# Substitutions in a minibinder against an Actinomycetes DUF3237 protein

A lone cysteine, flanked in sequence by an aspartate and a glutamate, lies in the binding site on the target, a DUF3237 domain-containing protein from Actinomycetes. The site is built mostly from strands and mixes aliphatic, polar and charged side chains.

Target sequence: MTQSIRLVPMGTLTIQIDQHTRIGATPAGIRIVGEVLDCEWRSDRVTARAHGKMSHDWLMEHADGSISIDARLMLMTDDGAPIGMTYRGKANRQPRDGGVIFTTPVFETGDERYAWLNGVQAVARGIRTEQVLVYEIFELTSAD

Starting 84-residue minibinder: GLEELERATQAAQALQVIVFRFRVSVVARRTAAFEKEVAEGGHTEGEIRAFYAEQRRELKEAVEVFERGMKKVAEEAAEEAKKL

Modelled complex:
């Protein structure tokens, strides 16, 4: 039997976006960089928030109007564990204009309470409303 | 059909609630951190006034964003209902 993939909910990531800095046109497209003012990841097993001023969202707007996303988030759990979350992603059009975003989050931590995150591959679906991004996150698991 | 419209509407409303709770929680966390700094003697009266004025603006905006979002959800639901 061919093994199938199951999506297990991993909570919601909510991100407050600051003003974007527009580096502008490059050979690869239009580069836009945003500072994450605040964020919160709420799930059954983890609740974490932006830690420090170390989280950024790098966007590339391509000639066809599609968007590539590369984000790095530095998080701290409510009980004091630092977690790095990084993701790349795509949107067919600008999220501020209703483009849906798909990303592939991965995680890093040295805290034993959350070390199970180091082996997790996730996917997420996000939308933007006003200056806030809301992602639904899912862990990829085997369905056997 | 009507069931799908109802579920989509509820999901859109839940999104607005998530955003509202998030924006309020940010104000609460920043205020707690700032009050700790003030207790340590690190701010002028002018800075304290400016901080609280900013938090009041942020809360007002959170409410306004929520109201705009809920109104838009209702308008879209009504428009989609006409197609049924």
């Amino acid at each position: 039997m061919t093994q199938s993939i199951r999506l297990v909910p991993m909570g919601t990531l909510t991100i407050q976006i600051d003003q974007h800095t527009r580096i502008g046109a490059t050979p690869a497209g239009i580069r836009i960089v945003g500072e994450v003012l605040d964020c919160e990841w709420r799930s059954d097993r983890v609740t974490a928030r932006a830690h420090g001023k170390m989280s950024h969202d790098w966007l590339m707007e391509h000639a066809d109007g599609s968007i590539s996303i590369d984000a790095r988030l530095m998080l701290m759990t409510d009980d004091g564990a630092p977690i790095g979350m990084t993701y790349r992603g795509k949107a067919n059009r600008q999220p501020r204009d209703g483009g849906v975003i798909f990303t592939t989050p991965v995680f890093e931590t040295g805290d034993e309470r959350y070390a199970w995150l180091n082996g997790v591959q996730a996917v997420a679906r996000g939308i933007r409303t006003e200056q806030v991004l809301v992602y639904e996150i899912f862990e990829l698991t085997s369905a056997d | 059909g009507l069931e799908e419209l109802e579920r989509a509407t509820q999901a859109a409303q839940a999104l607005q609630v998530i955003v509202f709770r998030f924006r309020v929680s940010v104000v609460a966390r920043r205020t707690a951190a700032f009050e700790k700094e003030v207790a340590e003697g690190g701010h002028t009266e002018g800075e304290i006034r400016a901080f609280y004025a900013e938090q009041r603006r942020e809360l007002k905006e959170a409410v306004e964003v929520f109201e705009r979002g809920m109104k838009k959800v209702a308008e879209e639901a009504a428009e989609e209902a006409k197609k049924l």

The binder lays helix 1 against these strands, while helix 2 reaches a loop at target E130. Every structure and every statement about binding here comes from prediction, not measurement. Each round modifies the running best, initially the starting design, and substitutions carry forward only where stated.

## Round 1: E6L/R30Q

Both substitutions fall in binder helix 1, where E6 has no lasting target contact and R30 forms a salt bridge with target D38. The modelled interaction is about as strong as before. L6 remains free of the target, and Q30 only grazes target L37. New hydrogen bonds from binder S25 to target R49, and from binder R29 to the target A50 backbone, may offset the lost bridge.

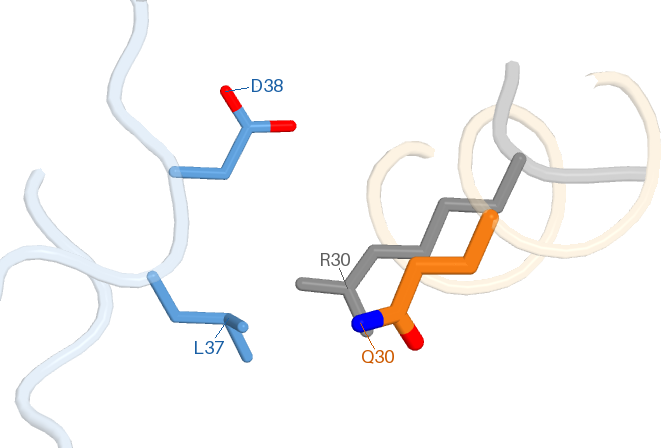
R30Q is shown near target L37 and D38, with the old side chain in gray, the new one in orange and target residues in blue. Dashes in these pictures mark polar contacts in a single prediction; the text counts only contacts that most of the models share.

## Round 2: R30K

Lysine replaces the binder arginine paired with target D38, keeping the positive charge. Little changes in the strength of the modelled interaction. K30 makes only glancing contact with target D38, which suggests that the original salt bridge contributes little.

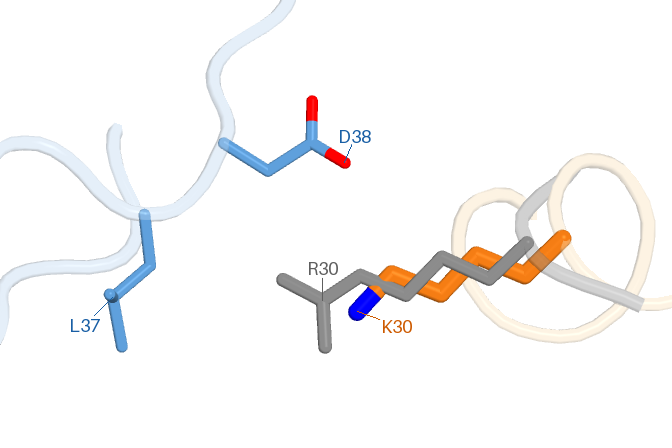
R30K is shown beside target L37 and D38.

## Round 3: R23Q

Binder R23, in helix 1, lightly brushes target Q16 and V132. With glutamine in its place, the modelled interaction gets stronger, and R23Q enters the running best. Q23 settles against target V132, so a shorter, neutral side chain may fit more easily beside this valine in the present design.

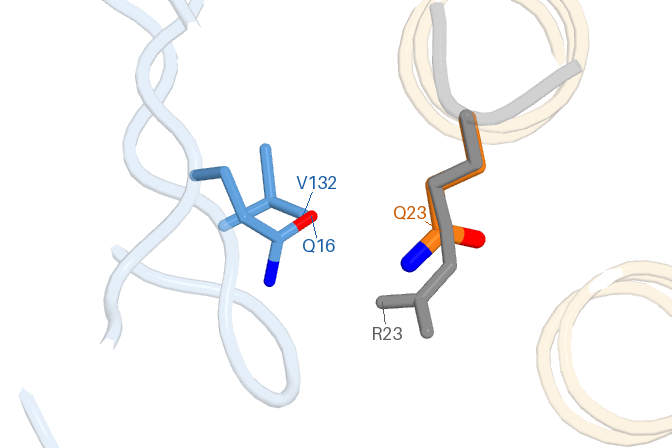
R23Q is shown with target Q16 and V132.

## Round 4: I18H

Histidine replaces I18, a helix 1 residue in marginal contact with target T12, T14 and V134. The result is a stronger modelled interaction, and I18H is carried forward.

H18 hydrogen-bonds to target T14 and rests against target V134. Its ring probably suits this mixed surface by offering a nitrogen to the hydroxyl and a flat face to the valine. Wider shifts may also contribute: binder Q23 and S25 gain hydrogen bonds to target Q16 and R49, respectively, and the salt bridge with target D38 passes from binder R30 to R29. Binder F22 loses contact with that aspartate, and binder R21 moves away from the like charge of target R42.

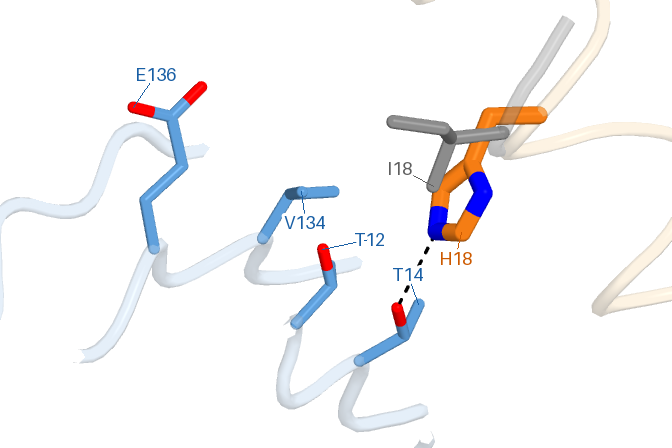
I18H is shown among target T12, T14, V134 and E136.

## Round 5: R29K

R29 of helix 1 forms a salt bridge with target D38, hydrogen-bonds to the target A50 backbone and lies against target R49 despite their like charges. Lysine leaves the modelled interaction essentially unchanged. K29 reproduces all these contacts, so either basic residue appears to serve.

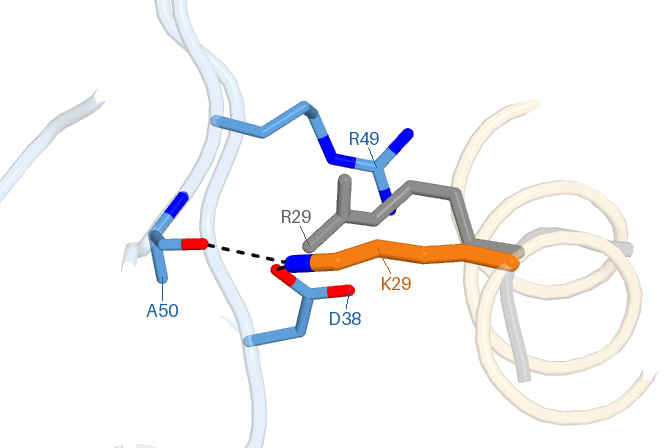
R29K is shown with target D38, R49 and A50.

## Round 6: Q16M

The binder's own Q16, in helix 1, skims target T129 and is changed to methionine. The modelled interaction holds at about the same strength. M16 sits more closely against the threonine, while binder R21 again approaches the positive charge of target R42. These effects may cancel, or both may be small.

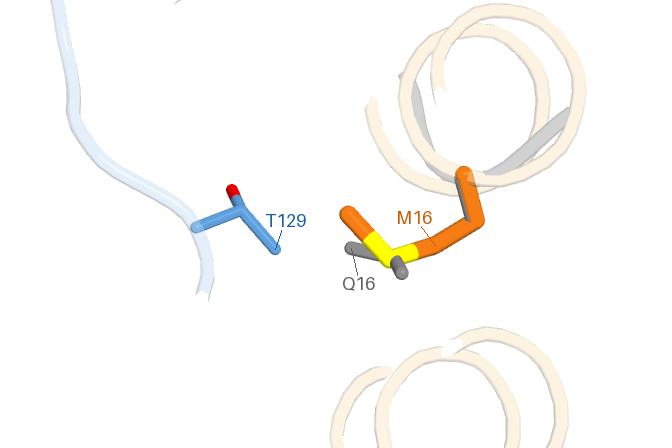
Binder Q16M is shown next to target T129.

## Round 7: H18L/V19L

Two helix 1 neighbours become leucine: H18, which hydrogen-bonds to target T14 and contacts target V134, and V19, which rests on target V132. The modelled interaction gets far weaker.

L18 touches target T12, T14 and V134 but cannot form the hydrogen bond, and L19 meets target T129 and V132. Binder L15 loses contact with target I127, as does binder Q23 with target V132. The missing bond and extra bulk at position 19 are both plausible causes, which this pair cannot separate.

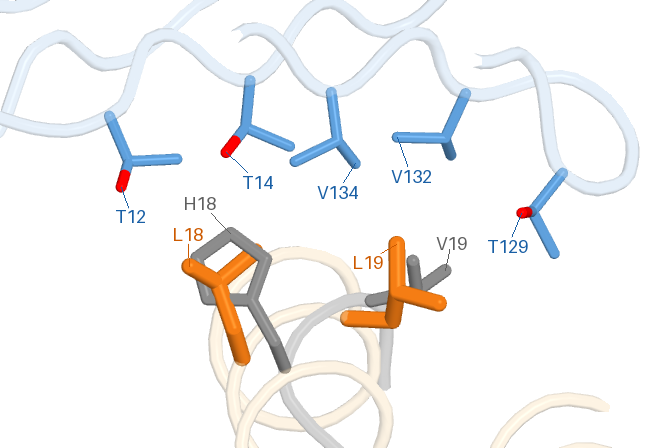
H18L/V19L is shown with target T12, T14, T129, V132 and V134.

## Round 8: L15Y/R29A

In helix 1, L15 lies against target I127 and V134, while R29 engages target D38, R49 and A50. Substituting both weakens the modelled interaction. Y15 keeps the leucine's partners and hydrogen-bonds to target T129, and binder S25 gains a backbone hydrogen bond with target R49. A29, however, hardly reaches target D38 or R49. Loss of the arginine's contacts is the likelier cause, although neither substitution is tested alone.

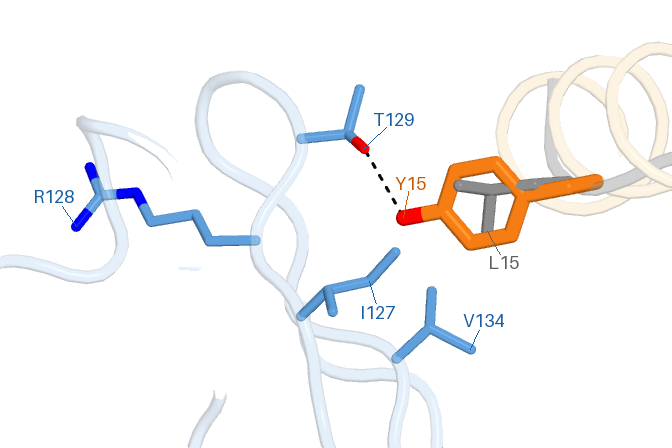
L15Y is shown with target I127, R128, T129 and V134.

## Round 9: F22N

Asparagine replaces F22, whose ring projects from helix 1 onto target T14, I15, Q16, C39, E40 and V132. A far weaker modelled interaction follows. The variant cannot be placed reliably on the target, so its contacts are unknown. A small polar amide probably cannot replace a ring that spans several strands.

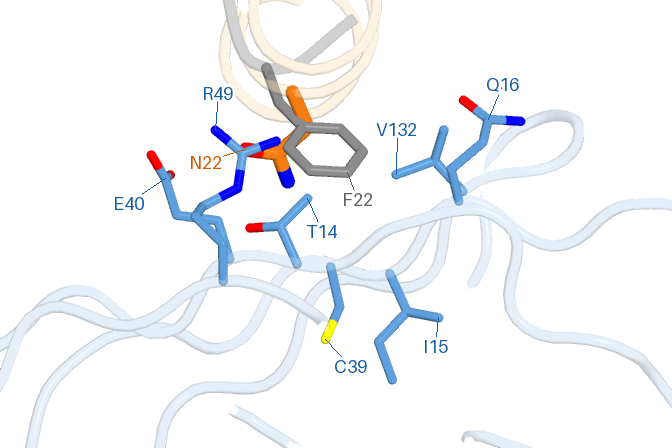
F22N is overlaid on the earlier design's pose, with target T14, I15, Q16, C39, E40, R49 and V132.

## Round 10: R30H/E58R

In the running best, neither R30 of helix 1 nor E58 of helix 2 keeps a stable contact with the target. The double substitution makes the modelled interaction stronger, and both changes are retained.

H30 hydrogen-bonds to target D38, and R58 forms a salt bridge with target D18. Both also lean on target L37, now joined by binder V26. Enclosing this leucine while pairing with the nearby acids may explain the gain, but neither substitution can take the credit alone.

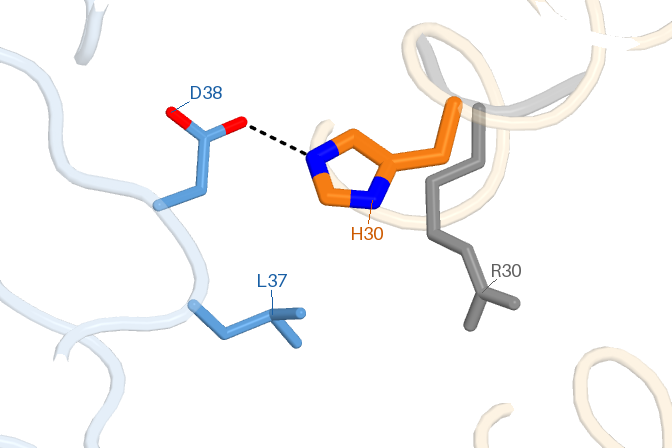
R30H is shown with target L37 and D38.

## Round 11: H43V

H43, in a binder loop with no persistent target contact, becomes valine. No appreciable difference appears in the modelled interaction. V43 is likewise unengaged, consistent with a position outside the interface.

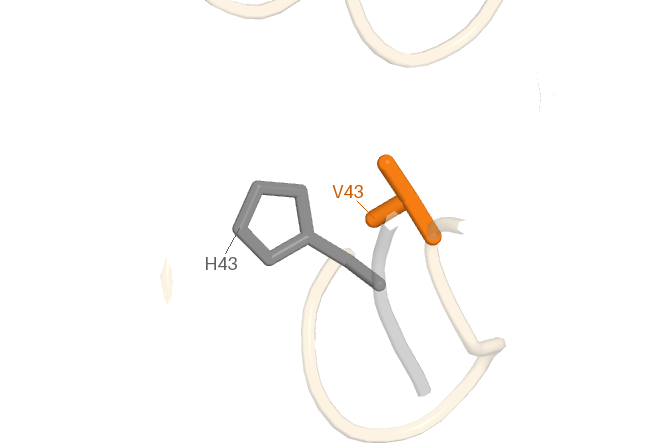
H43V is shown with no target residue near enough to draw.

## Round 12: V19W

Tryptophan takes the place of V19, the helix 1 residue resting on target V132. The modelled interaction becomes much weaker. W19 contacts target E130 and V132, but binder Q23 comes off that valine and binder R58 comes off target L37. The Q23 contact also disappears in the variant containing L19, suggesting that larger residues here disturb the seating of the helix.

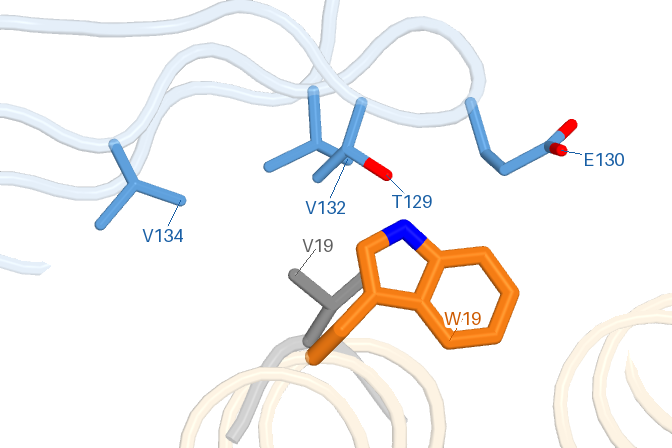
V19W is shown among target T129, E130, V132 and V134.

## Round 13: V26D/H30Y

On helix 1, V26 contacts target L37 and D38, while H30 touches the same leucine and hydrogen-bonds to the aspartate. With both replaced, the modelled interaction gets weaker.

Y30 still bonds to target D38, but D26 brings a negative charge beside that acid. Binder positions 26, 30 and 58 all lose their hold on target L37, and binder Q23 and R29 lose target V132 and A50, respectively. Repulsion and lost packing probably outweigh new contacts from binder Q16 to target T129 and binder H18 to target T12. Each substitution's share is unresolved.

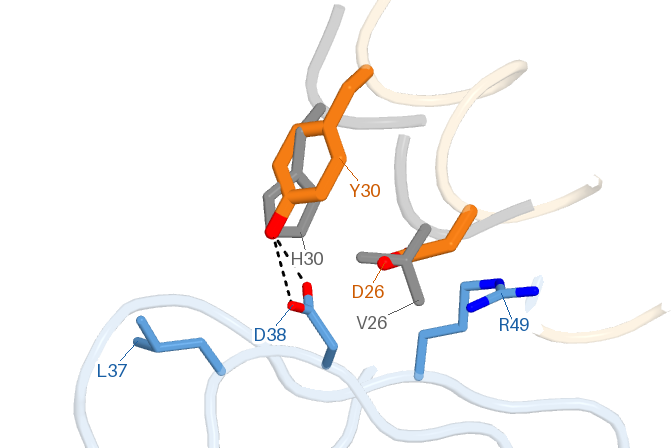
V26D/H30Y is shown with target L37, D38 and R49.

## Round 14: Q23R

Binder Q23, now hydrogen-bonded to target Q16 and touching target V132, reverts to arginine. The strength of the modelled interaction stays roughly level. R23 keeps the valine contact and bonds to target Q131 instead. Arginine is better seated here than in the starting design, so glutamine's advantage in round 3 seems to depend on the surrounding residues.

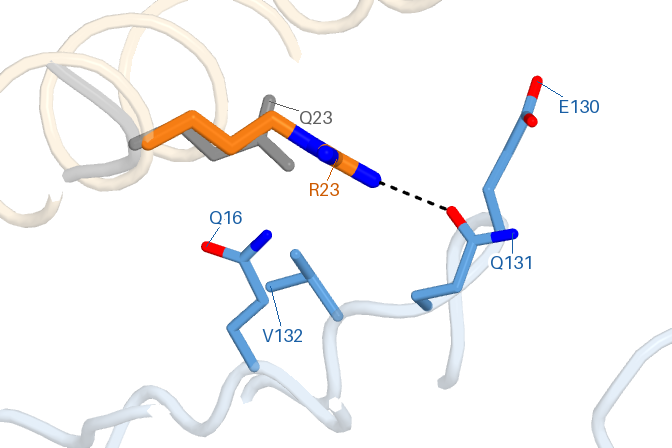
Q23R is shown with target Q16, E130, Q131 and V132.

## Round 15: L15H

Histidine replaces L15 where helix 1 meets target I127 and V134. The modelled interaction is neither clearly stronger nor weaker. H15 preserves both contacts and adds a hydrogen bond to target T129, which may only repay the cost of taking a polar ring out of water.

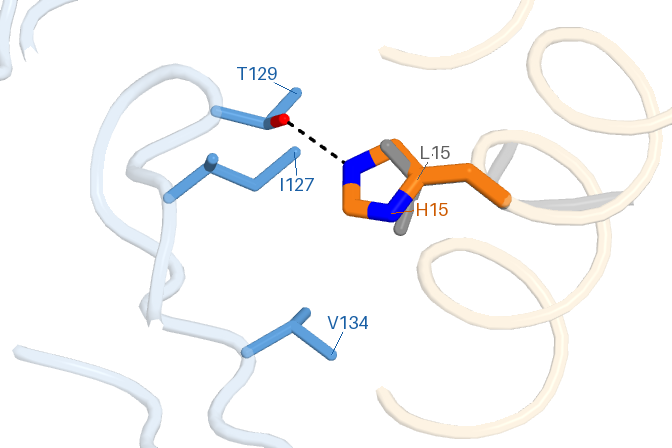
L15H is shown beside target I127, T129 and V134.

## Round 16: V65N

V65 of helix 2, which lies against target E130, becomes asparagine. This has little effect on the modelled interaction. N65 keeps the loop contact, and binder V19 gains one with target T129. Position 65 apparently does not require a nonpolar side chain.

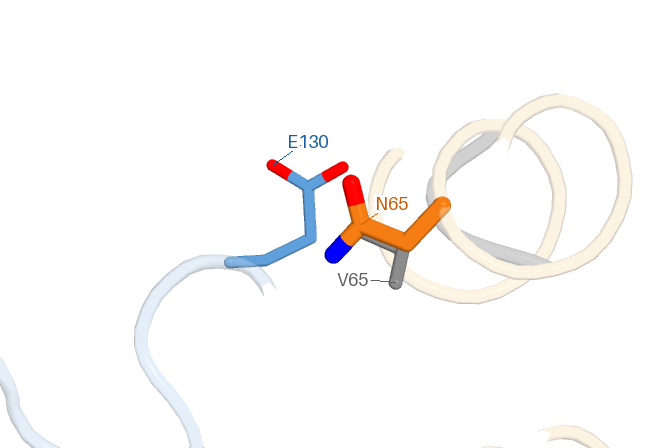
V65N is shown next to target E130.

## Round 17: R21A

Alanine replaces R21 of helix 1, which forms a salt bridge with target E40 but also lies near target R42. The modelled interaction remains comparable in strength. A21 has no lasting target contact, so the lost attraction and the relieved repulsion may roughly balance.

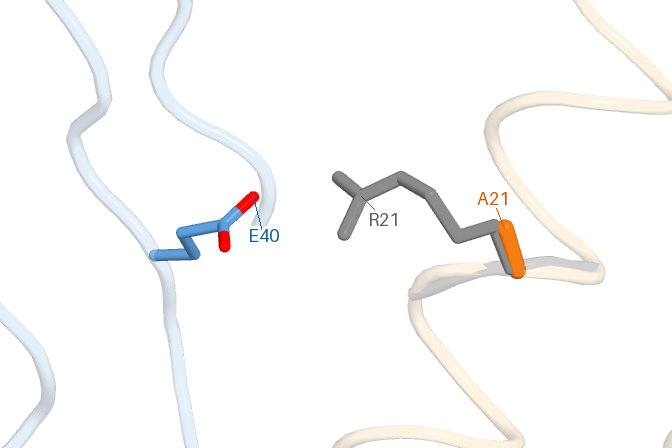
R21A is shown with target E40.

## Round 18: S25A

S25 of helix 1 hydrogen-bonds to target R49, and alanine removes its hydroxyl. The modelled interaction is much the same without it. A25 does not engage the target, and binder V26 loses contact with target L37. The contacts do not explain why these losses are tolerated.

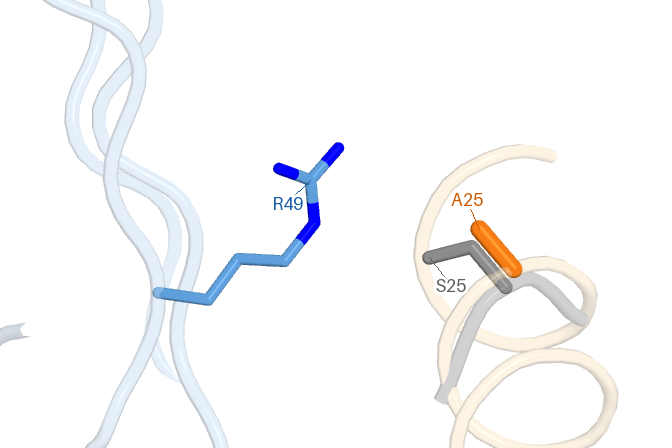
S25A is shown near target R49.

## The I18H/R23Q/R30H/E58R design

The best design overall combines the substitutions from rounds 3, 4 and 10. Its interface is confidently predicted, and its modelled interaction is far stronger than that of the starting design.

Final sequence: GLEELERATQAAQALQVHVFRFQVSVVARHTAAFEKEVAEGGHTEGEIRAFYAEQRRRLKEAVEVFERGMKKVAEEAAEEAKKL

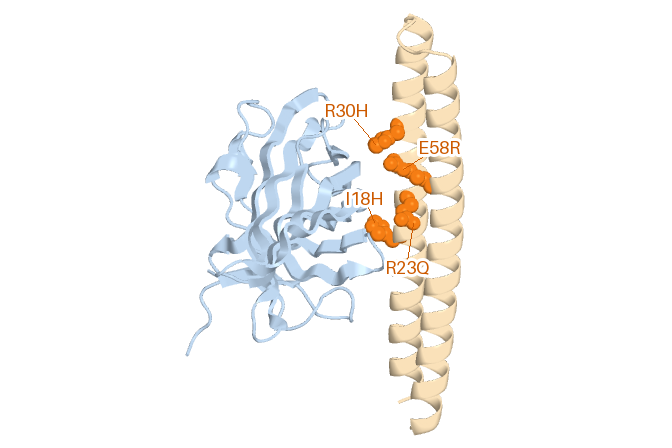
The whole final complex is shown with the target in pale blue, the binder in pale orange and the side chains that differ from the start as orange spheres.

The predictions favor an interface centred on binder helix 1, with phenylalanine at position 22 spanning the strands around target C39. Beside it, they favor a compact valine at 19 against target V132 and a histidine at 18 that serves both target T14 and V134. Glutamine suits binder position 23, although arginine does about as well once the other substitutions are present. Position 15 covers target I127 and V134 with either leucine or histidine.

Around target L37 and the acids D18 and D38, the preferred binder has valine at 26, arginine or lysine at 29, and histidine at 30 together with arginine at 58. Binder positions 16, 21, 25, 43 and 65 each tolerate the one substitution tried, and an extra hydrogen bond does not by itself ensure stronger predicted binding.

The predictions argue most directly against a small polar residue at binder position 22 and a bulky one at 19. Less directly, through paired substitutions, they also discourage removing the hydrogen-bonding group at 18, truncating the basic side chain at 29, or placing an acid at 26 beside target D38.